# Designing a minibinder against a Paenibacillus helix-turn-helix regulator

Our target is a helix-turn-helix transcriptional regulator from Paenibacillus.

Target sequence: MGVIELSEFIKLVGSNIRELRKAKGFTQAELGEKMQISQSYIGEIERGQVNVSLETLEKVTLALELSLFDLFNFKDIDIDENQYEKETLIEVHKQLLSERNLNEIKMFHQIIKNIIKMVDHDI

Starting minibinder: MSERARRILRKMRFLYRPLREMPDVEPDEVERLLRAFLRDAVAKGEISEEEAEEAREIFEAAAQ

Every structure and outcome here comes from computational prediction, and none has been checked by experiment.

## The first helix, the loop and the second helix

We begin with Pro18Leu, in the binder's first helix, where proline rests against the target's Ile4 and Phe9. If we introduce this edit, the prediction is looser binding than for the starting design, which remains our reference. Leucine keeps Phe9 but loses Ile4. Proline's compact ring may simply fit this spot better.

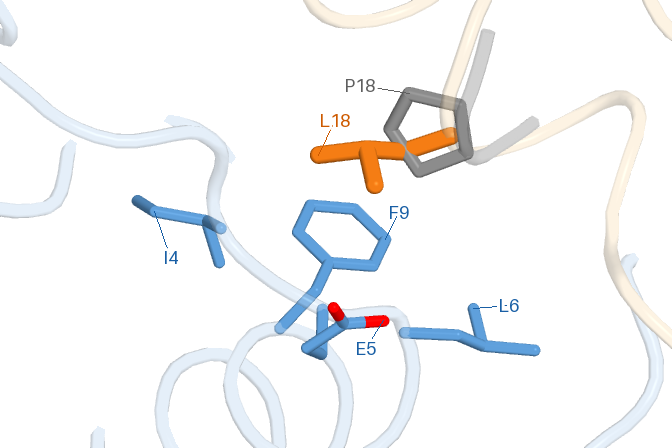
Pro18Leu beside the target's Ile4 and Phe9, with the old side chain in gray, the new one in orange and target residues in blue. Throughout, dashed lines are the polar contacts of just the one model drawn; the discussion ignores those that don't recur across predictions.

In the second helix, we try Asp40Phe. The aspartate hydrogen-bonds to the target's Ser67 and lies against Phe69. This variant is predicted to be a worse binder than the reference. Phenylalanine touches both residues but cannot form that hydrogen bond, and its ring apparently gains too little in return.

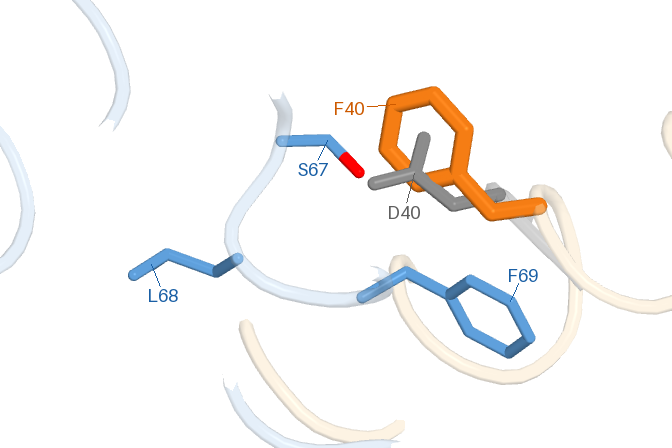
Asp40Phe with the target's Ser67, Leu68 and Phe69.

Met22Gln takes us to the loop between the helices, where methionine nestles against the target's Val52, Ser53 and Leu57. The variant's affinity is estimated to be far lower than that of the reference. The model cannot place it reliably, so we have no new contacts to read. A polar amide is probably a poor substitute on this largely hydrophobic patch.

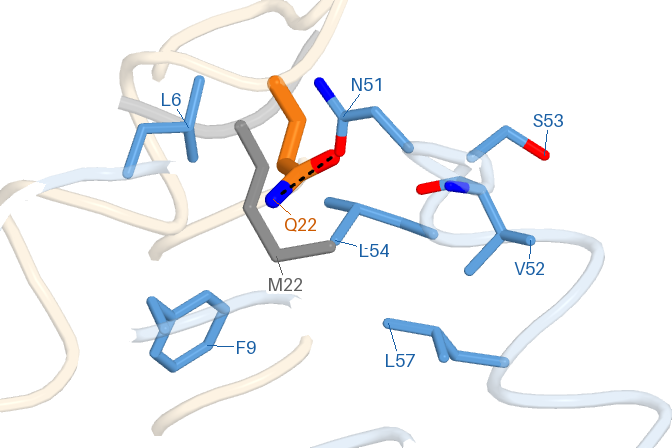
Met22Gln near the target's Val52, Ser53 and Leu57.

Now a pair, Glu21Ser + Phe37Leu. Glu21, in the binder's first helix, only grazes the target's Leu6, while Phe37, in the second, sits against Phe69 and Phe72. If the binder takes on both edits, its engagement is expected to be impaired. Serine settles against Leu6, but leucine no longer reaches Phe72. This trial alone cannot tell us which edit matters.

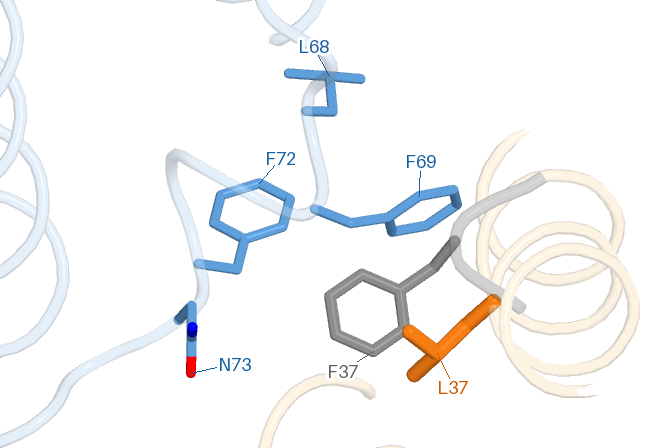
The Phe37Leu edit of this pair, with the target's Phe69 and Phe72.

So what about Phe37Leu by itself, replacing the same ring on Phe69 and Phe72? We see looser predicted binding, so this edit is enough to cause a drop. Leucine again misses Phe72, and the binder's Leu33 and Ala41 lose their contacts with Phe72 and Phe69, respectively. The broad ring likely supports the packing around it.

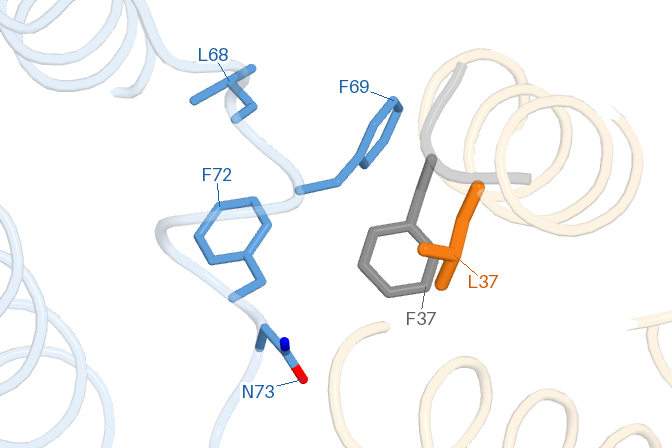
Phe37Leu alone, facing the target's Phe69 and Phe72.

Back in the first helix, we try Lys11Ile + Arg13Ala. The lysine hydrogen-bonds to the target's Asn73, and the arginine forms a salt bridge with Glu81. The variant is predicted to be about as good a binder as the reference, which we keep. Both new side chains make only glancing contact, but the binder's Arg7 picks up hydrogen bonds to Asn73 and the backbone of Phe74. That substitution may cover the loss.

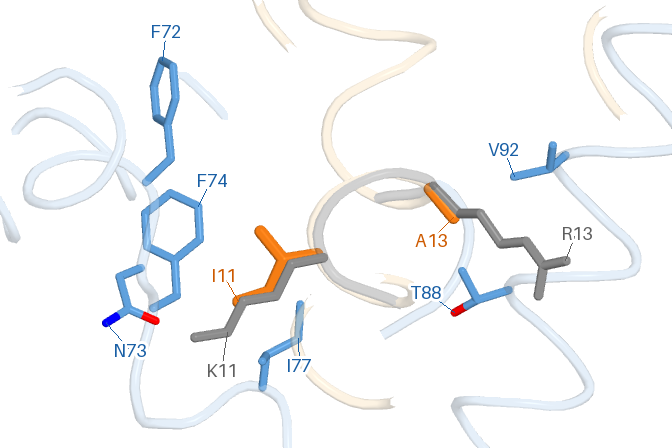
Lys11Ile + Arg13Ala near the target's Asn73, Phe74, Thr88 and Val92, with the old binder laid onto the new pose.

Next comes Phe37Leu + Glu46Tyr. Phe37, remember, touches the target's Phe69 and Phe72, and Glu46, in the loop after the second helix, also touches Phe69. The estimated affinity is close to that of the reference, and we leave these edits behind. Leucine now meets Leu68 and Phe69, and tyrosine lies against Phe69. Since Phe37Leu alone fared worse, the tyrosine seems to compensate, perhaps by supplying aromatic surface.

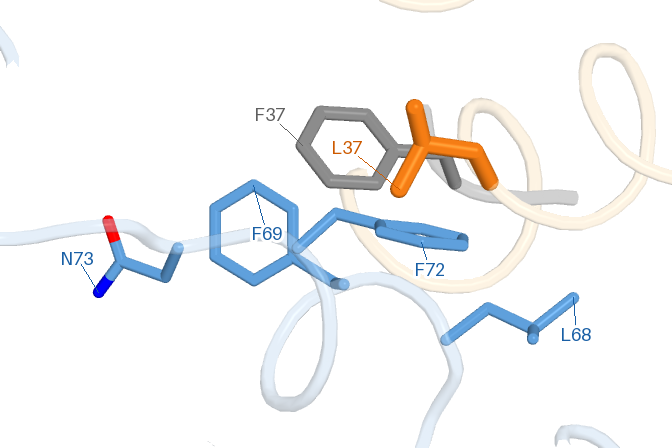
The Phe37Leu edit from Phe37Leu + Glu46Tyr, with the target's Leu68, Phe69 and Phe72.

## The hydrophobic contacts and their edges

Phe14Tyr adds just a hydroxyl to a first-helix ring surrounded by the target's Ile4, Leu12, Phe74, Ile77 and Ile79. With this edit, engagement is predicted to be impaired. Tyrosine picks up Gly2 but loses Leu12 and Phe74. Burying a hydroxyl without a partner is costly, which may be why the ring sits differently.

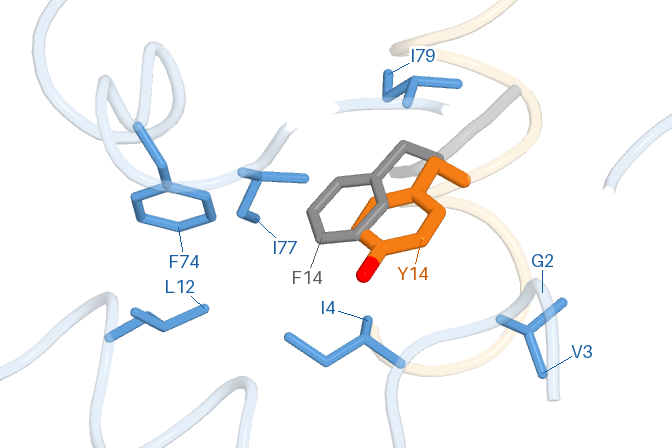
Phe14Tyr among the target's Ile4, Leu12, Phe74, Ile77 and Ile79.

With Asp40Leu, we return to the aspartate that contacts the target's Ser67 and Phe69. If we introduce leucine, the model gives us looser binding. It touches only Phe69, and the binder's Lys44 loses its salt bridge to the target's Asp70. As with phenylalanine, hydrophobicity alone does not seem to repay the lost polar contacts.

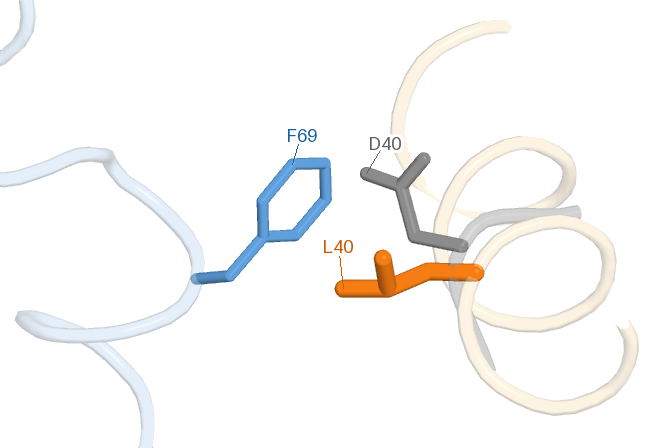
Asp40Leu beside the target's Phe69, with the old binder laid onto the new pose.

Phe37Met puts a flexible chain in place of the ring on the target's Phe69 and Phe72. The variant is predicted to be a worse binder than the reference. Methionine retains only Phe69, and the binder's Leu33 and Ala41 lose the same contacts as with leucine alone. Shape appears to matter here as well as hydrophobicity.

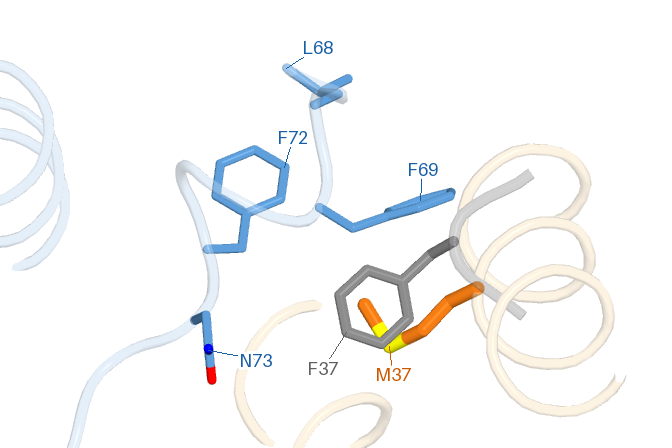
Phe37Met with the target's Phe69 and Phe72.

Arg17Lys changes a first-helix residue that leans on the target's Val3. Its affinity is estimated to be close to that of the reference, which stays as it is. Lysine leans on Val3 too. Both side chains have a long hydrocarbon stem, and that is probably all this contact needs.

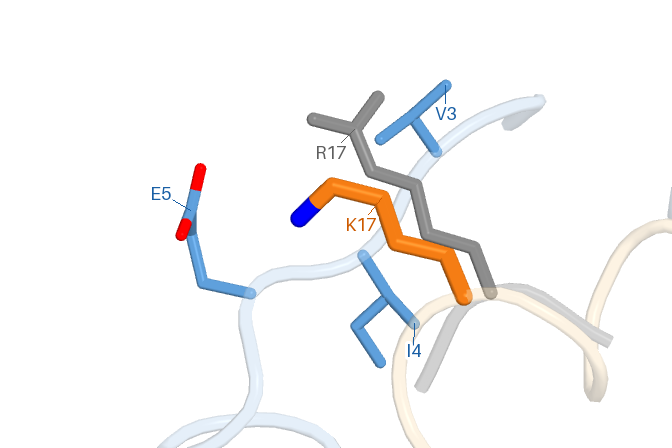
Arg17Lys next to the target's Val3, Ile4 and Glu5.

## The loops and the first helix

Met22Pro + Glu46Asn alters both the methionine on the target's Val52, Ser53 and Leu57 and the glutamate on Phe69. If the binder takes on this pair, its predicted engagement is severely impaired. No dependable pose emerges. Losing methionine is a plausible cause, given Met22Gln, and proline also constrains the backbone, but we cannot separate the two edits.

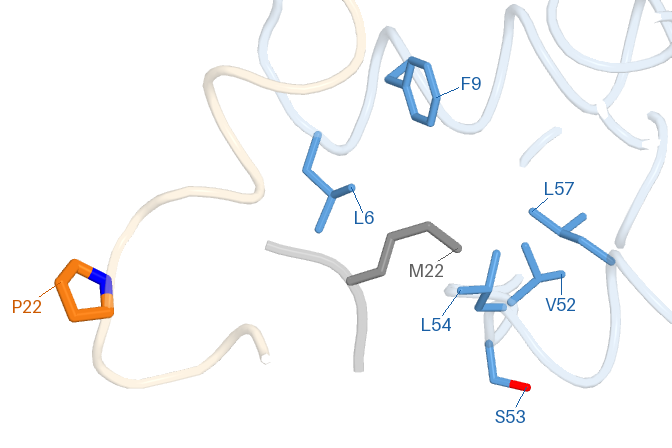
Met22Pro near the target's Val52, Ser53 and Leu57, with the variant laid onto the earlier design's pose.

Now consider Lys11Gln, at the first-helix lysine that hydrogen-bonds to the target's Asn73. If we introduce it, we see tighter predicted binding, and this variant becomes the reference. Glutamine keeps the bond to Asn73, adds one to the backbone of Phe74, and rests against Ile77. An amide can both donate and accept hydrogen bonds, which likely suits this target loop. Farther away, the binder's Asp24 gains a hydrogen bond to the backbone of the target's Leu54.

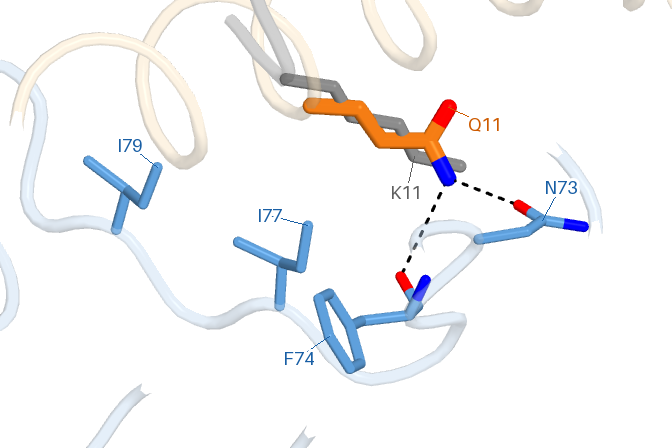
Lys11Gln with the target's Asn73, Phe74 and Ile77.

Carrying Gln11 forward, we try Arg13Glu + Pro18Gly. Here the arginine pairs with the target's Glu81 and touches Tyr84, while the proline sits on Ile4 and Phe9. The variant is predicted to be a worse binder than the reference. Glutamate merely brushes Tyr84, and glycine scarcely meets Phe9. Reversing the charge near Glu81 and removing the ring could each contribute.

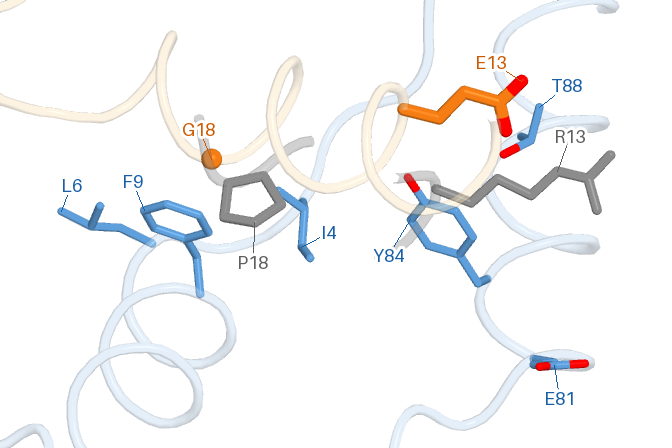
Arg13Glu + Pro18Gly near the target's Ile4, Phe9, Glu81 and Tyr84.

Pro18Tyr + Glu21Leu replaces that same proline on the target's Ile4 and Phe9, along with the glutamate that skims Leu6. The estimated affinity is lower than that of the reference. Yet tyrosine touches Ile4, Leu6 and Phe9 and hydrogen-bonds to the Ile4 backbone, while leucine meets Leu6. These local contacts do not explain the drop. The binder's Gln11 does lose Phe74 and Ile77, so the added bulk may unsettle the helix.

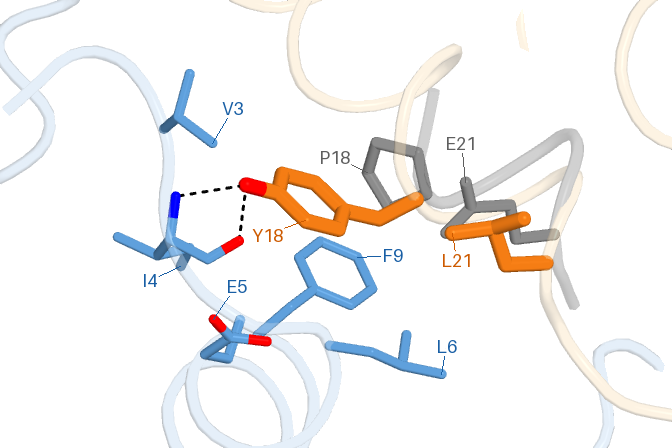
Pro18Tyr + Glu21Leu with the target's Ile4, Leu6 and Phe9.

Phe14Tyr + Leu15Pro changes neighbors in the first helix: the ring among the target's Ile4, Leu12 and Phe74, and the leucine on Phe9 and Phe72. With both edits, engagement is expected to be severely impaired. The model finds no convincing placement. Tyrosine alone cost less, though in the starting design, so we may suspect that proline adds damage by distorting the helix.

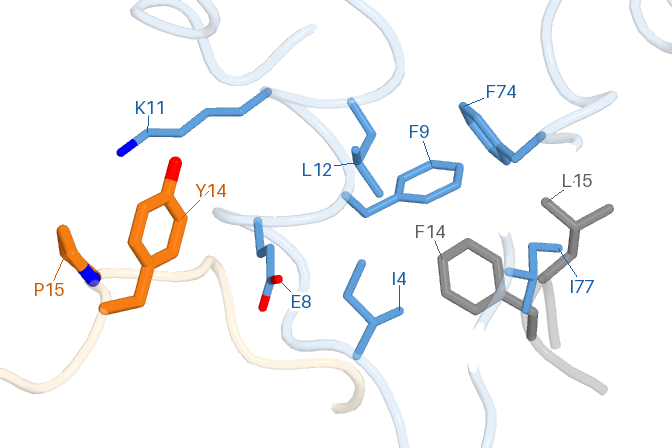
Phe14Tyr + Leu15Pro near the target's Phe9, Leu12 and Phe74, with the variant laid onto the earlier design's pose.

## The surface around the target's Phe69, Phe72 and Asn73

Phe37Lys places a charge where the binder's ring meets the target's Phe69 and Phe72. If we introduce it, predicted binding becomes much looser. Lysine still touches Phe69, but the binder shifts on the target, and its Gln11 loses the contacts with Asn73, Phe74 and Ile77. A charged group is probably hard to accommodate on this aromatic surface.

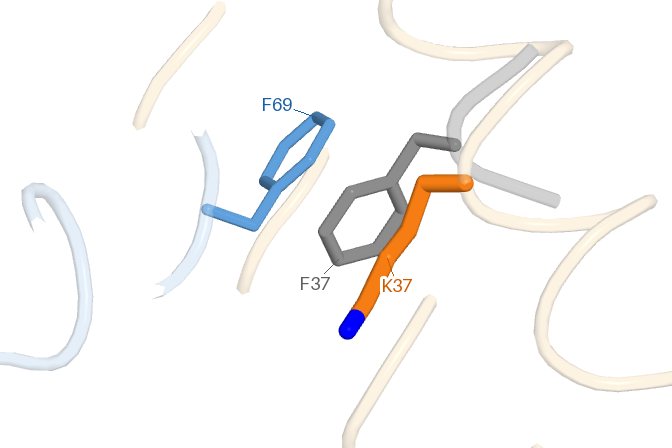
Phe37Lys beside the target's Phe69, with the old binder laid onto the new pose.

Farther along the second helix, we try Asp40Trp + Ala41Lys. The aspartate hydrogen-bonds to the target's Ser67, and both old residues touch Phe69. This variant is predicted to be a better binder and becomes the reference. Tryptophan spreads across Ser67, Phe69, Asp70 and Asn73, while lysine hydrogen-bonds to Asn73. Together they may repay the lost Ser67 bond as phenylalanine and leucine could not, though neither edit was tried alone. The binder's Phe37 loses Phe72 here, so that particular contact is not indispensable.

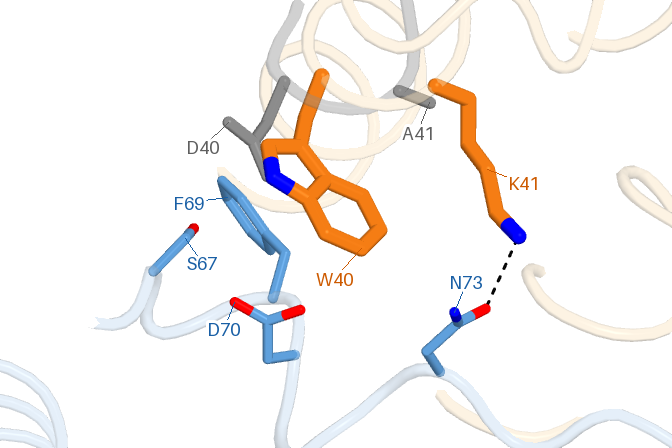
Asp40Trp + Ala41Lys with the target's Ser67, Phe69, Asp70 and Asn73.

Keeping those edits, we try Arg13Lys + Leu15Phe in the first helix. The arginine now lies against the target's Tyr84, and the leucine against Phe9, Phe72 and Phe74. The variant's affinity is estimated to be far lower than that of the reference. Lysine finds no stable partner, phenylalanine loses Phe74, and the binder's Trp40 and Lys41 both lose Asn73. The larger ring may crowd the interface, but we cannot assign the drop to either edit.

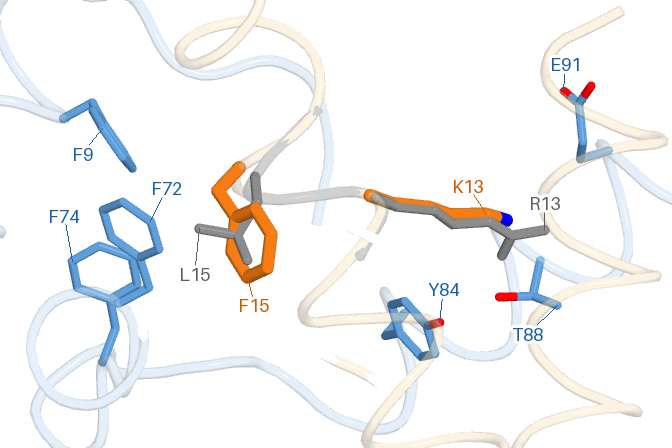
Arg13Lys + Leu15Phe near the target's Phe9, Phe72, Phe74 and Tyr84, with the old binder laid onto the new pose.

## What this target wants from a binder

The best design overall carries Lys11Gln + Asp40Trp + Ala41Lys. Its interface is modelled with confidence, and it is predicted to bind far better than the starting design.

Final minibinder: MSERARRILRQMRFLYRPLREMPDVEPDEVERLLRAFLRWKVAKGEISEEEAEEAREIFEAAAQ

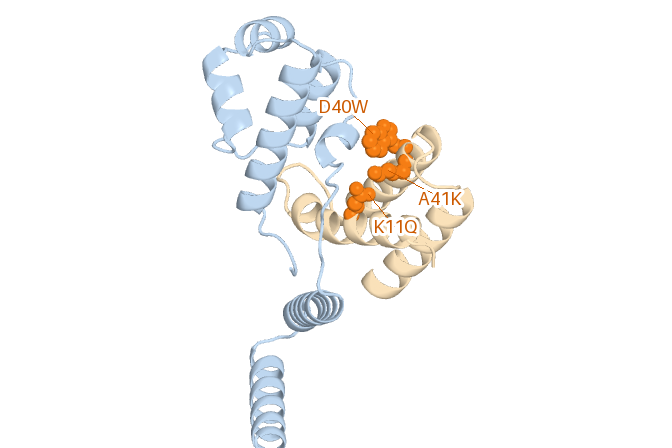
The whole final complex, with the target in pale blue, the binder in pale orange and the side chains that differ from the start as orange spheres.

The predictions favor a closely fitted hydrophobic core. On the binder, that means phenylalanine at 14 among the target's Ile4, Leu12, Phe74 and Ile77, leucine at 15 against Phe9, Phe72 and Phe74, and a compact proline at 18. It also means methionine at 22, by the target's Ser53 and Leu54, and phenylalanine at 37 on Phe69. The evidence for Leu15 comes only from paired edits.

Around that core, they favor hydrogen bonds to the target's Asn73 and the Phe74 backbone. Glutamine supplies these from binder position 11, and the pairing of tryptophan at 40 with lysine at 41 adds broad packing and another bond to Asn73. Position 17 accepts either arginine or lysine.

The predictions argue against a hydroxyl at binder position 14, glutamine at 22, a charge at 37, or lone swaps to leucine or methionine at 37 and to leucine or phenylalanine at 40. New prolines at 15 and 22 are suspect too. On this target, extra bulk seems to help only when it fits and leaves the hydrogen bonds around Asn73 and Phe74 in place.